# Recognition of a TetR/AcrR family regulator by a nanobody

The target, a TetR/AcrR family transcriptional regulator from Rhodococcus: MAGAEAISQNSRDHLMNVAEELMAAQGYHRTSIADIRRASGLPVGSIYHHFKSKSGLLAAVIERGSRKFFANLPRAVNISGSTEEAMRAYWSAAAATIAEHISYFQLEADIVWHGAADPELAAVVAKATGYARDQLVDVIEPFAQEAGVVDPRAFAVELALTSVTFVRGAVIESGGDAAYLERKIGALYRMLRADIVAQGAGRGASP

The starting binder, a nanobody (VHH) of 113 residues: DVQLQASGGGSVQAGGSLRLSCVASQNPRGFIEVGWYRQVPGSQRERVALIRFDKTEYAGSVEGRFTISRDNAKNSIYLQMNNLKPEDSAVYYCRAYSFDEYWGQGTQVTVSS

Structure prediction before any mutation:
Amino acid sequence: MAGAEAISQNSRDHLMNVAEELMAAQGYHRTSIADIRRASGLPVGSIYHHFKSKSGLLAAVIERGSRKFFANLPRAVNISGSTEEAMRAYWSAAAATIAEHISYFQLEADIVWHGAADPELAAVVAKATGYARDQLVDVIEPFAQEAGVVDPRAFAVELALTSVTFVRGAVIESGGDAAYLERKIGALYRMLRADIVAQGAGRGASP
Amino acid sequence: DVQLQASGGGSVQAGGSLRLSCVASQNPRGFIEVGWYRQVPGSQRERVALIRFDKTEYAGSVEGRFTISRDNAKNSIYLQMNNLKPEDSAVYYCRAYSFDEYWGQGTQVTVSS
Repeated sequence: MAGAEAISQNSRDHLMNVAEELMAAQGYHRTSIADIRRASGLPVGSIYHHFKSKSGLLAAVIERGSRKFFANLPRAVNISGSTEEAMRAYWSAAAATIAEHISYFQLEADIVWHGAADPELAAVVAKATGYARDQLVDVIEPFAQEAGVVDPRAFAVELALTSVTFVRGAVIESGGDAAYLERKIGALYRMLRADIVAQGAGRGASP
Repeated sequence: DVQLQASGGGSVQAGGSLRLSCVASQNPRGFIEVGWYRQVPGSQRERVALIRFDKTEYAGSVEGRFTISRDNAKNSIYLQMNNLKPEDSAVYYCRAYSFDEYWGQGTQVTVSS
């Protein structure tokens, strides 16, 4: 019983690993089920059994990739000190590790481009975007609130969505270059911090 | 603002050991890099050892003899220096980096032959 469950989980994970690598390298649409079968050594029936479709496999890959990336980032509640310290720690960990997750980010960027015309891809993108937004709001909102920003949650949501867009652009331009990505995430962090401070200081001038 | 306080320097005979400590005002886990540099008068600061996220790097001249570590609960970064040589004599500075860099005040290490 335990052996059969472990073997099935290993096959599922192997399919996801192969699919992620192929789709990130050549794009979702240019990766056929036959490509995944050849690279994985597993029959097409295994793909259908675990994921029901190529888009179901994509959804699983994207969900795993996003959760894996954000799990490496420190949660604000676990960082002693100020809310600004927590935000810097969060973005520092993102900057230091994003290149190790490049397959996920490259695949995400690919399906964002194609998702506007494909409802199944659009649904995958929307879920990934929402998850990333919620993760980022948890670290941005406390700093915005302490800085005196009016409606700090709405502001944090906007900055979180801006950050998602920025990182997707940086990934596309990077070619996987870790130093480039670190520099761009640093620039993003500086811009976010500056905007939060300015909005807190000028709170009566917003609308 | 990040503050770093280095300590643990002193005089020791060649072949001896010292342990440097750097107490940070913030959790060292929150930085891209934390590490130790050293400087002899008239020279540039040189990298000795660093932790970049979860990976360690050492200068070739100290590899195998020095060990960098951190204790996040104590906001501390350590450099264990074994089998010390006269050429290890320098002022040792701890450094933290995340988009900006922060330096400790330094601690003198003197190794006599």

The site was a largely helical surface, formed mainly by target residues Glu85 to Glu100 and Glu182 to Tyr189, where small side chains lay among charged and aromatic ones. All three of the nanobody's recognition loops, CDR1, CDR2 and CDR3, reached it. Numbering runs sequentially along each chain and follows no antibody convention.

The structures and binding changes described here were predicted by computation, and none was observed experimentally. Each round altered the parent sequence, meaning the best design up to that point, and was judged against it.

## CDR3 and CDR2 between target Arg88 and Glu182

Round 1 assessed S98Y + F99L, whose predicted binding was far weaker than that of the parent sequence. In the parent, binder Ser98 lay against target Arg88 and hydrogen-bonded to Ser92, while binder Phe99 rested among target Trp91, Ser92, Ala95, Gly186 and Tyr189. The variant could not be placed reliably on the target. Leucine may have filled this patch less well than a flat ring, or tyrosine may have been too bulky at position 98.

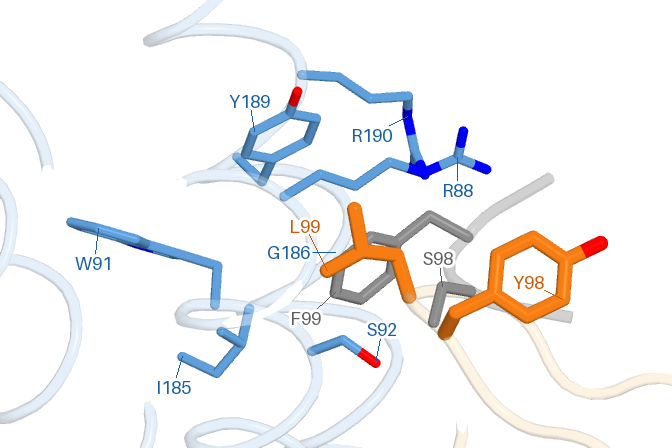
S98Y + F99L near target Arg88, Trp91, Ser92 and Tyr189, with old side chains in gray, new ones in orange and target residues in blue. Dashes in these pictures mark polar contacts in a single prediction; only those that persist from model to model count as bonds in the text.

When R52N was made in round 2, modelled recognition of the target deteriorated sharply. Arg52, in the binder's CDR2, had formed a salt bridge with target Glu182, and no dependable binding arrangement emerged without it. Asparagine is short and neutral, so the loss probably reflected missing reach, missing charge or both.

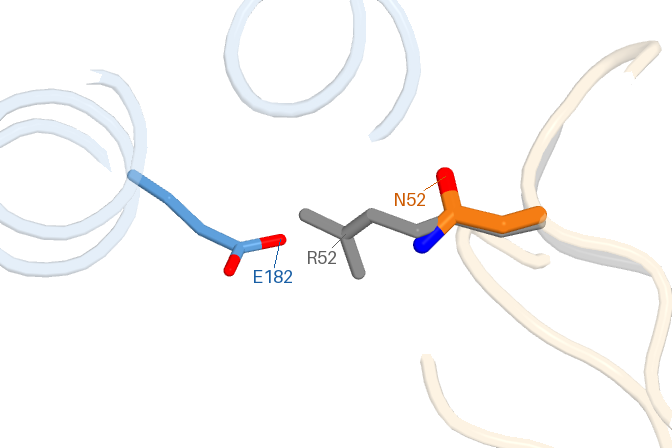
R52N beside target Glu182, with the variant superimposed on the parent's pose.

Introduced in round 3, R52N + S98A severely impaired predicted binding. The pair removed both the binder's salt bridge to target Glu182 and the hydroxyl of its Ser98, near target Arg88 and Ser92. The geometry of the complex was again uncertain. Since R52N had caused a large loss by itself, the round revealed little about alanine at position 98.

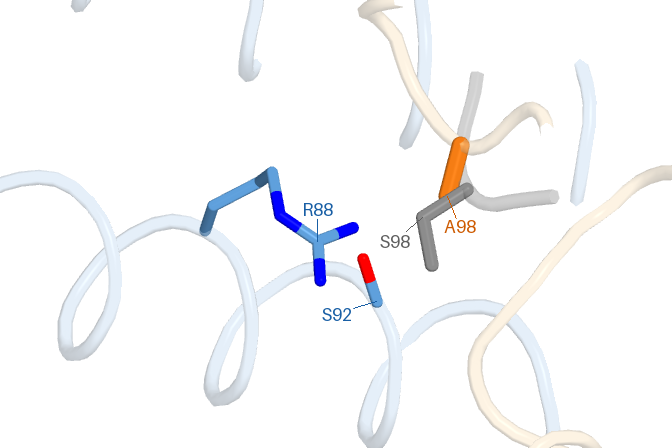
The S98A substitution with target Arg88 and Ser92.

## CDR1 and CDR3 around target Ser92

Round 4 tested G30Y + D54G, and the verdict was a gain in predicted binding. Binder Gly30 had offered only a backbone hydrogen bond to target Ser92. Tyr30 kept that bond and laid its ring against target Pro74 and Ala93, nonpolar surfaces well suited to an aromatic face. Binder position 54 made no lasting contact as either aspartate or glycine.

The nanobody also shifted. Its Ile32 traded target Ser92 for Ala95, its Phe53 traded target Ala93 for Ala178, and its Phe31 left target Arg88, while its Asp1 approached the like charge of target Glu85. The tyrosine seemed the likelier source of the gain, although this round could not establish that. Both substitutions entered the parent sequence.

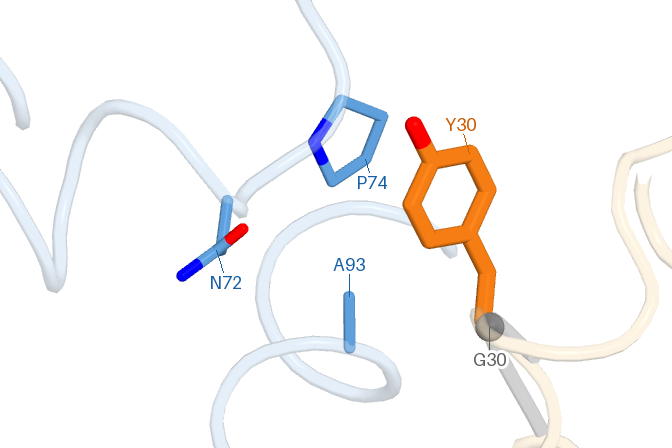
G30Y near target Asn72, Pro74 and Ala93, with the earlier binder superimposed on the new pose.

The R29K variant of round 5 was predicted to bind about as tightly as the parent sequence. Binder Arg29 had only grazed target Asn72, Ala96 and Thr97, and lysine stayed in similarly light contact with Asn72 and Ala96. Exchanging positive side chains at so peripheral a position apparently mattered little, and arginine was retained.

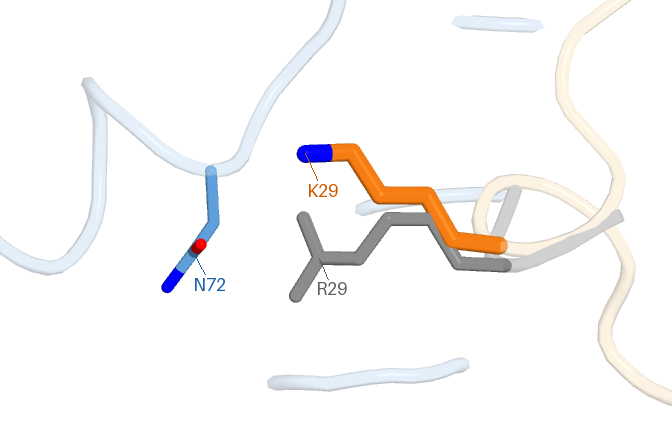
R29K next to target Asn72.

Round 6 examined Y97E + F99Y, and computed binding was much weaker than the parent's. Binder Tyr97 had brushed target Ser92 and Glu182, and binder Phe99 had occupied its patch, which now included target Ile185. No trustworthy model of the new complex resulted. Glutamate might have been repelled by target Glu182, and the added hydroxyl at position 99 might have been difficult to bury.

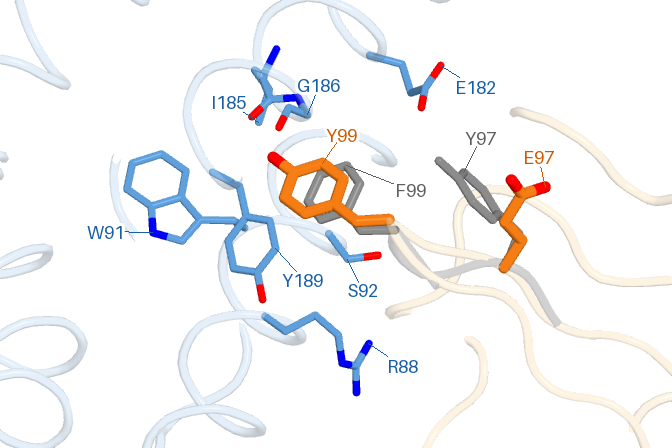
Y97E + F99Y superimposed on the parent's pose, near target Trp91, Ser92, Glu182 and Tyr189.

With Y30M + F99H in round 7, predicted recognition fell steeply. The binder gave up the ring that had covered target Pro74 and Ala93, and carried a smaller, more polar ring at the position that had faced target Trp91 and Tyr189. Its placement could not be settled. Every replacement of Phe99 had thus accompanied a large loss, suggesting a need for phenylalanine, though each came with a second substitution.

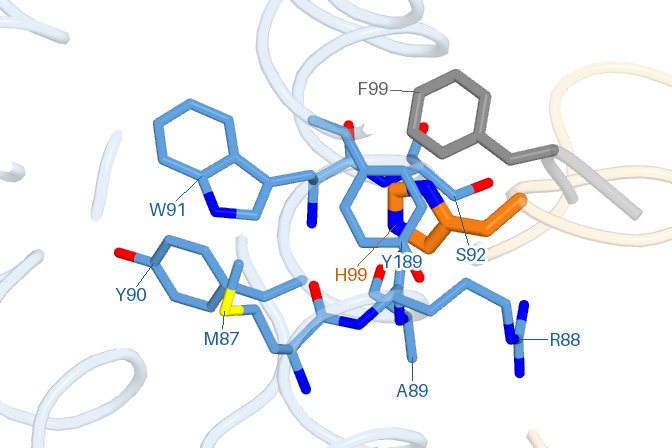
F99H superimposed on the parent's pose, beside target Arg88, Trp91, Ser92 and Tyr189.

Swapped into the parent sequence in round 8, Y30G impaired modelled binding. Glycine preserved the backbone hydrogen bond to target Ser92 but had no side chain to set against Pro74 and Ala93. Because binder Gly54 remained in place, this reversal isolated the contribution of the tyrosine introduced in round 4, and Tyr30 was kept.

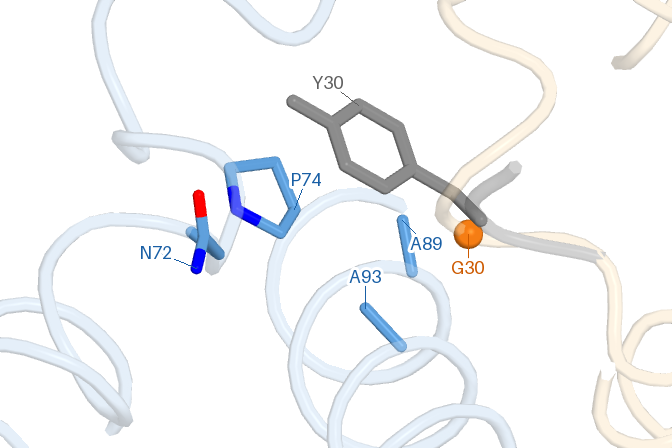
Y30G with target Asn72, Pro74, Ala89 and Ala93.

## CDR2 and CDR1 from target Ala178 to Pro74

For F53Y, in round 9, the prediction was a gain in binding. Binder Phe53 had rested on target Ala178, Ala179 and Glu182. Tyrosine preserved those contacts and added a hydrogen bond to Glu182. The likely explanation was that a ring already lying beside a carboxylate could acquire a donor without sacrificing its packing. Tyr53 was carried forward.

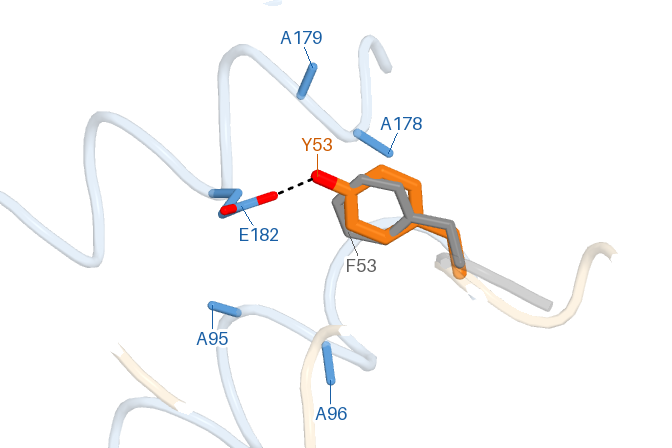
F53Y with target Ala95, Ala96, Ala178, Ala179 and Glu182.

The R29I + I32Y variant of round 10 was expected to bind far less tightly than the parent sequence. Binder Arg29 had by now settled against target Asn72, whereas isoleucine found no stable partner. Binder Ile32 had fitted against target Ala95, Ala96 and Glu182, but Tyr32 instead lay against target Arg88 and hydrogen-bonded to it.

The nanobody moved, bringing its Phe31 onto target Glu85, Ala86 and Ala89 and pulling its Tyr30 off target Ser92 and Ala93. Tyrosine was plausibly too large for the space at position 32, and the new contacts evidently did not repay those lost.

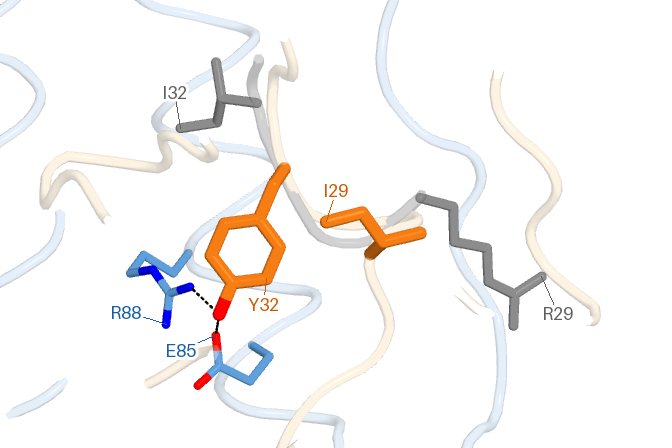
R29I + I32Y with target Glu85 and Arg88, the earlier binder superimposed on the new pose.

Round 11 concerned F31L, whose predicted binding was weaker than the parent's. Phenylalanine and leucine alike made only glancing contact with target Ser92 and Ala96, so the contacts did not explain the result. The ring may have helped to shape CDR1.

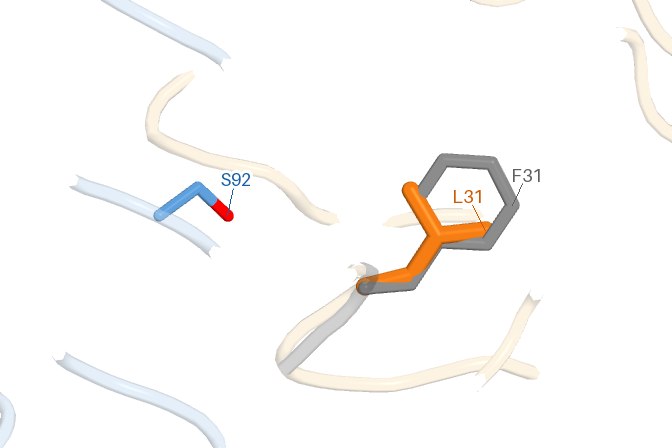
F31L beside target Ser92.

Once Y30Q was made in round 12, computed recognition deteriorated. Binder Tyr30 had covered target Pro74, Ile79 and Ala93. Glutamine still reached Pro74 and Ala93 and hydrogen-bonded to the backbone of target Asn72, but the Ile79 contact and the backbone bond to Ser92 disappeared. Elsewhere, binder Asp1 gained a main-chain hydrogen bond with target Ser80, and binder Arg29 a salt bridge with target Glu100. These polar additions apparently could not replace a well-seated ring, and the parent sequence stood.

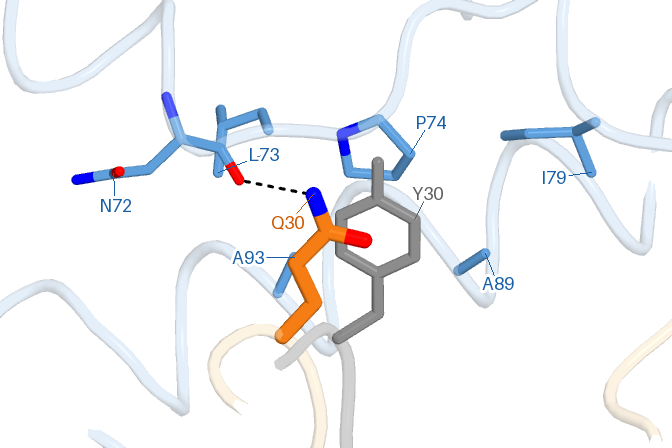
Y30Q among target Asn72, Pro74, Ile79 and Ala93.

## The three loops at target Glu182 and Ser92

Placed in the parent sequence in round 13, Y97W + S98A strengthened predicted binding. Where binder Tyr97 had only skimmed the surface, Trp97 hydrogen-bonded to target Glu182, a natural partner for an indole NH. Binder Ala98 lost the serine's side-chain hydrogen bonds to target Arg88 and Ser92 but kept the backbone bond to Arg88. Binder Gln26 gained hydrogen bonds to target Glu85 and Arg88, while binder Phe99 lost contact with that arginine.

The benefit could have come from the tryptophan, from the rearrangement around target Arg88, or from both. The two substitutions were adopted together.

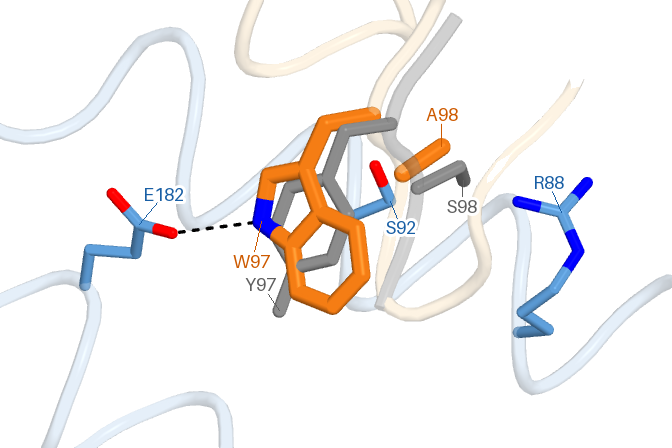
Y97W + S98A with target Arg88, Ser92 and Glu182.

Round 14 tested Y30M + Y53I, and the verdict was a large loss of modelled binding. Binder Met30 touched target Asn72 and Ala93 but lacked the tyrosine's contact with Pro74 and its backbone bonds to Ser92 and Ala93. Binder Ile53 stayed against target Ala178 and Glu182, losing Ala179 and the hydrogen bond to Glu182. The hydrogen bonds of binder Gln26 and Trp97 also vanished, and new contacts from its Asp1, Arg29 and Phe99 did not compensate. Removing both rings seemed to disturb the interface well beyond the substituted positions.

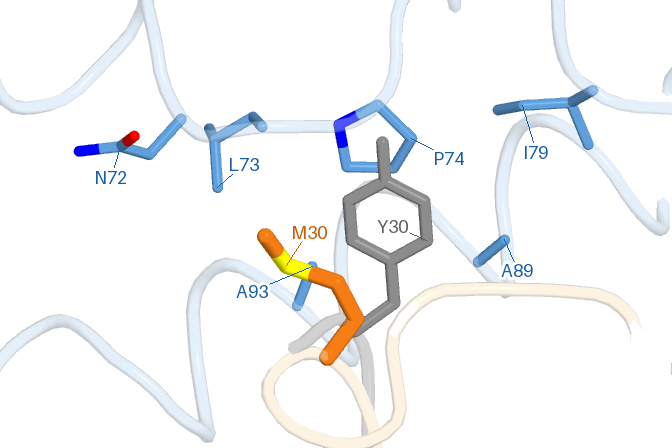
The Y30M substitution near target Asn72, Pro74, Ile79 and Ala93.

The I32V + R52K variant of round 15 was predicted to bind much less tightly than the parent sequence. Binder Ile32 had contacted target Ser92, Ala95, Ala96 and Glu182, of which valine retained only Glu182. Binder Lys52 scarcely reached that glutamate, and the salt bridge was gone. The binder also lost the hydrogen bonds of Gln26 and the main-chain bond from Tyr30 to target Ala93. Both substitutions conserved chemical class while shortening the side chain, which suggested that reach and shape mattered at one or both positions.

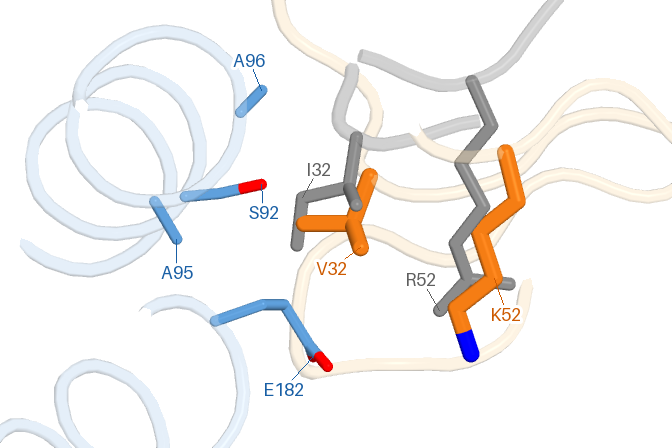
I32V + R52K with target Ser92, Ala95, Ala96 and Glu182.

## The interface as a whole

The best design was that of round 13, carrying G30Y + F53Y + D54G + Y97W + S98A, and its predicted binding was far better than that of the starting nanobody.

Its sequence: DVQLQASGGGSVQAGGSLRLSCVASQNPRYFIEVGWYRQVPGSQRERVALIRYGKTEYAGSVEGRFTISRDNAKNSIYLQMNNLKPEDSAVYYCRAWAFDEYWGQGTQVTVSS

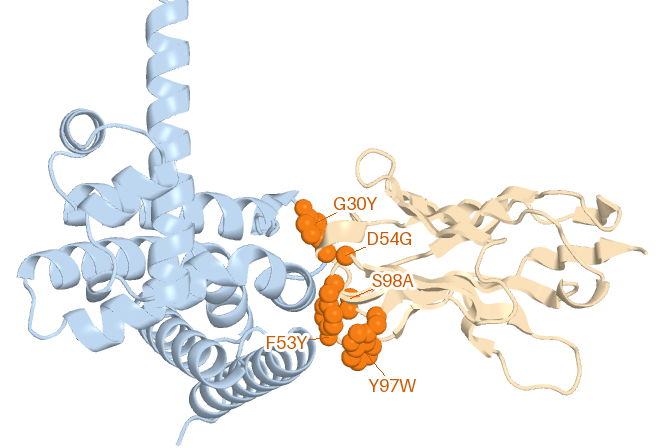
The final complex, with the target in pale blue, the binder in pale orange and the side chains that differ from the start as orange spheres.

The predictions favored a binder that surrounded target Glu182 with complementary partners: arginine at position 52 for the salt bridge, tyrosine at 53 for packing and a hydrogen bond, and tryptophan at 97, whose benefit appeared only together with alanine at 98. They also favored tyrosine at binder position 30, over target Pro74 and Ala93. Phenylalanine at 99, against target Trp91 and Tyr189, and isoleucine at 32, against target Ala95 and Ala96, appeared to supply the remaining nonpolar fit, although neither was varied alone. Binder Phe31 was preferred to leucine despite its slight contact, whereas position 29 tolerated lysine.

The predictions argued against shortening binder Arg52 or exchanging Tyr30 for a small or flexible side chain, and, less directly, against resizing Ile32 or making position 99 aliphatic or more polar. The favored designs added a ring or a hydrogen-bond donor beside a suitable target partner while keeping the central contacts in place.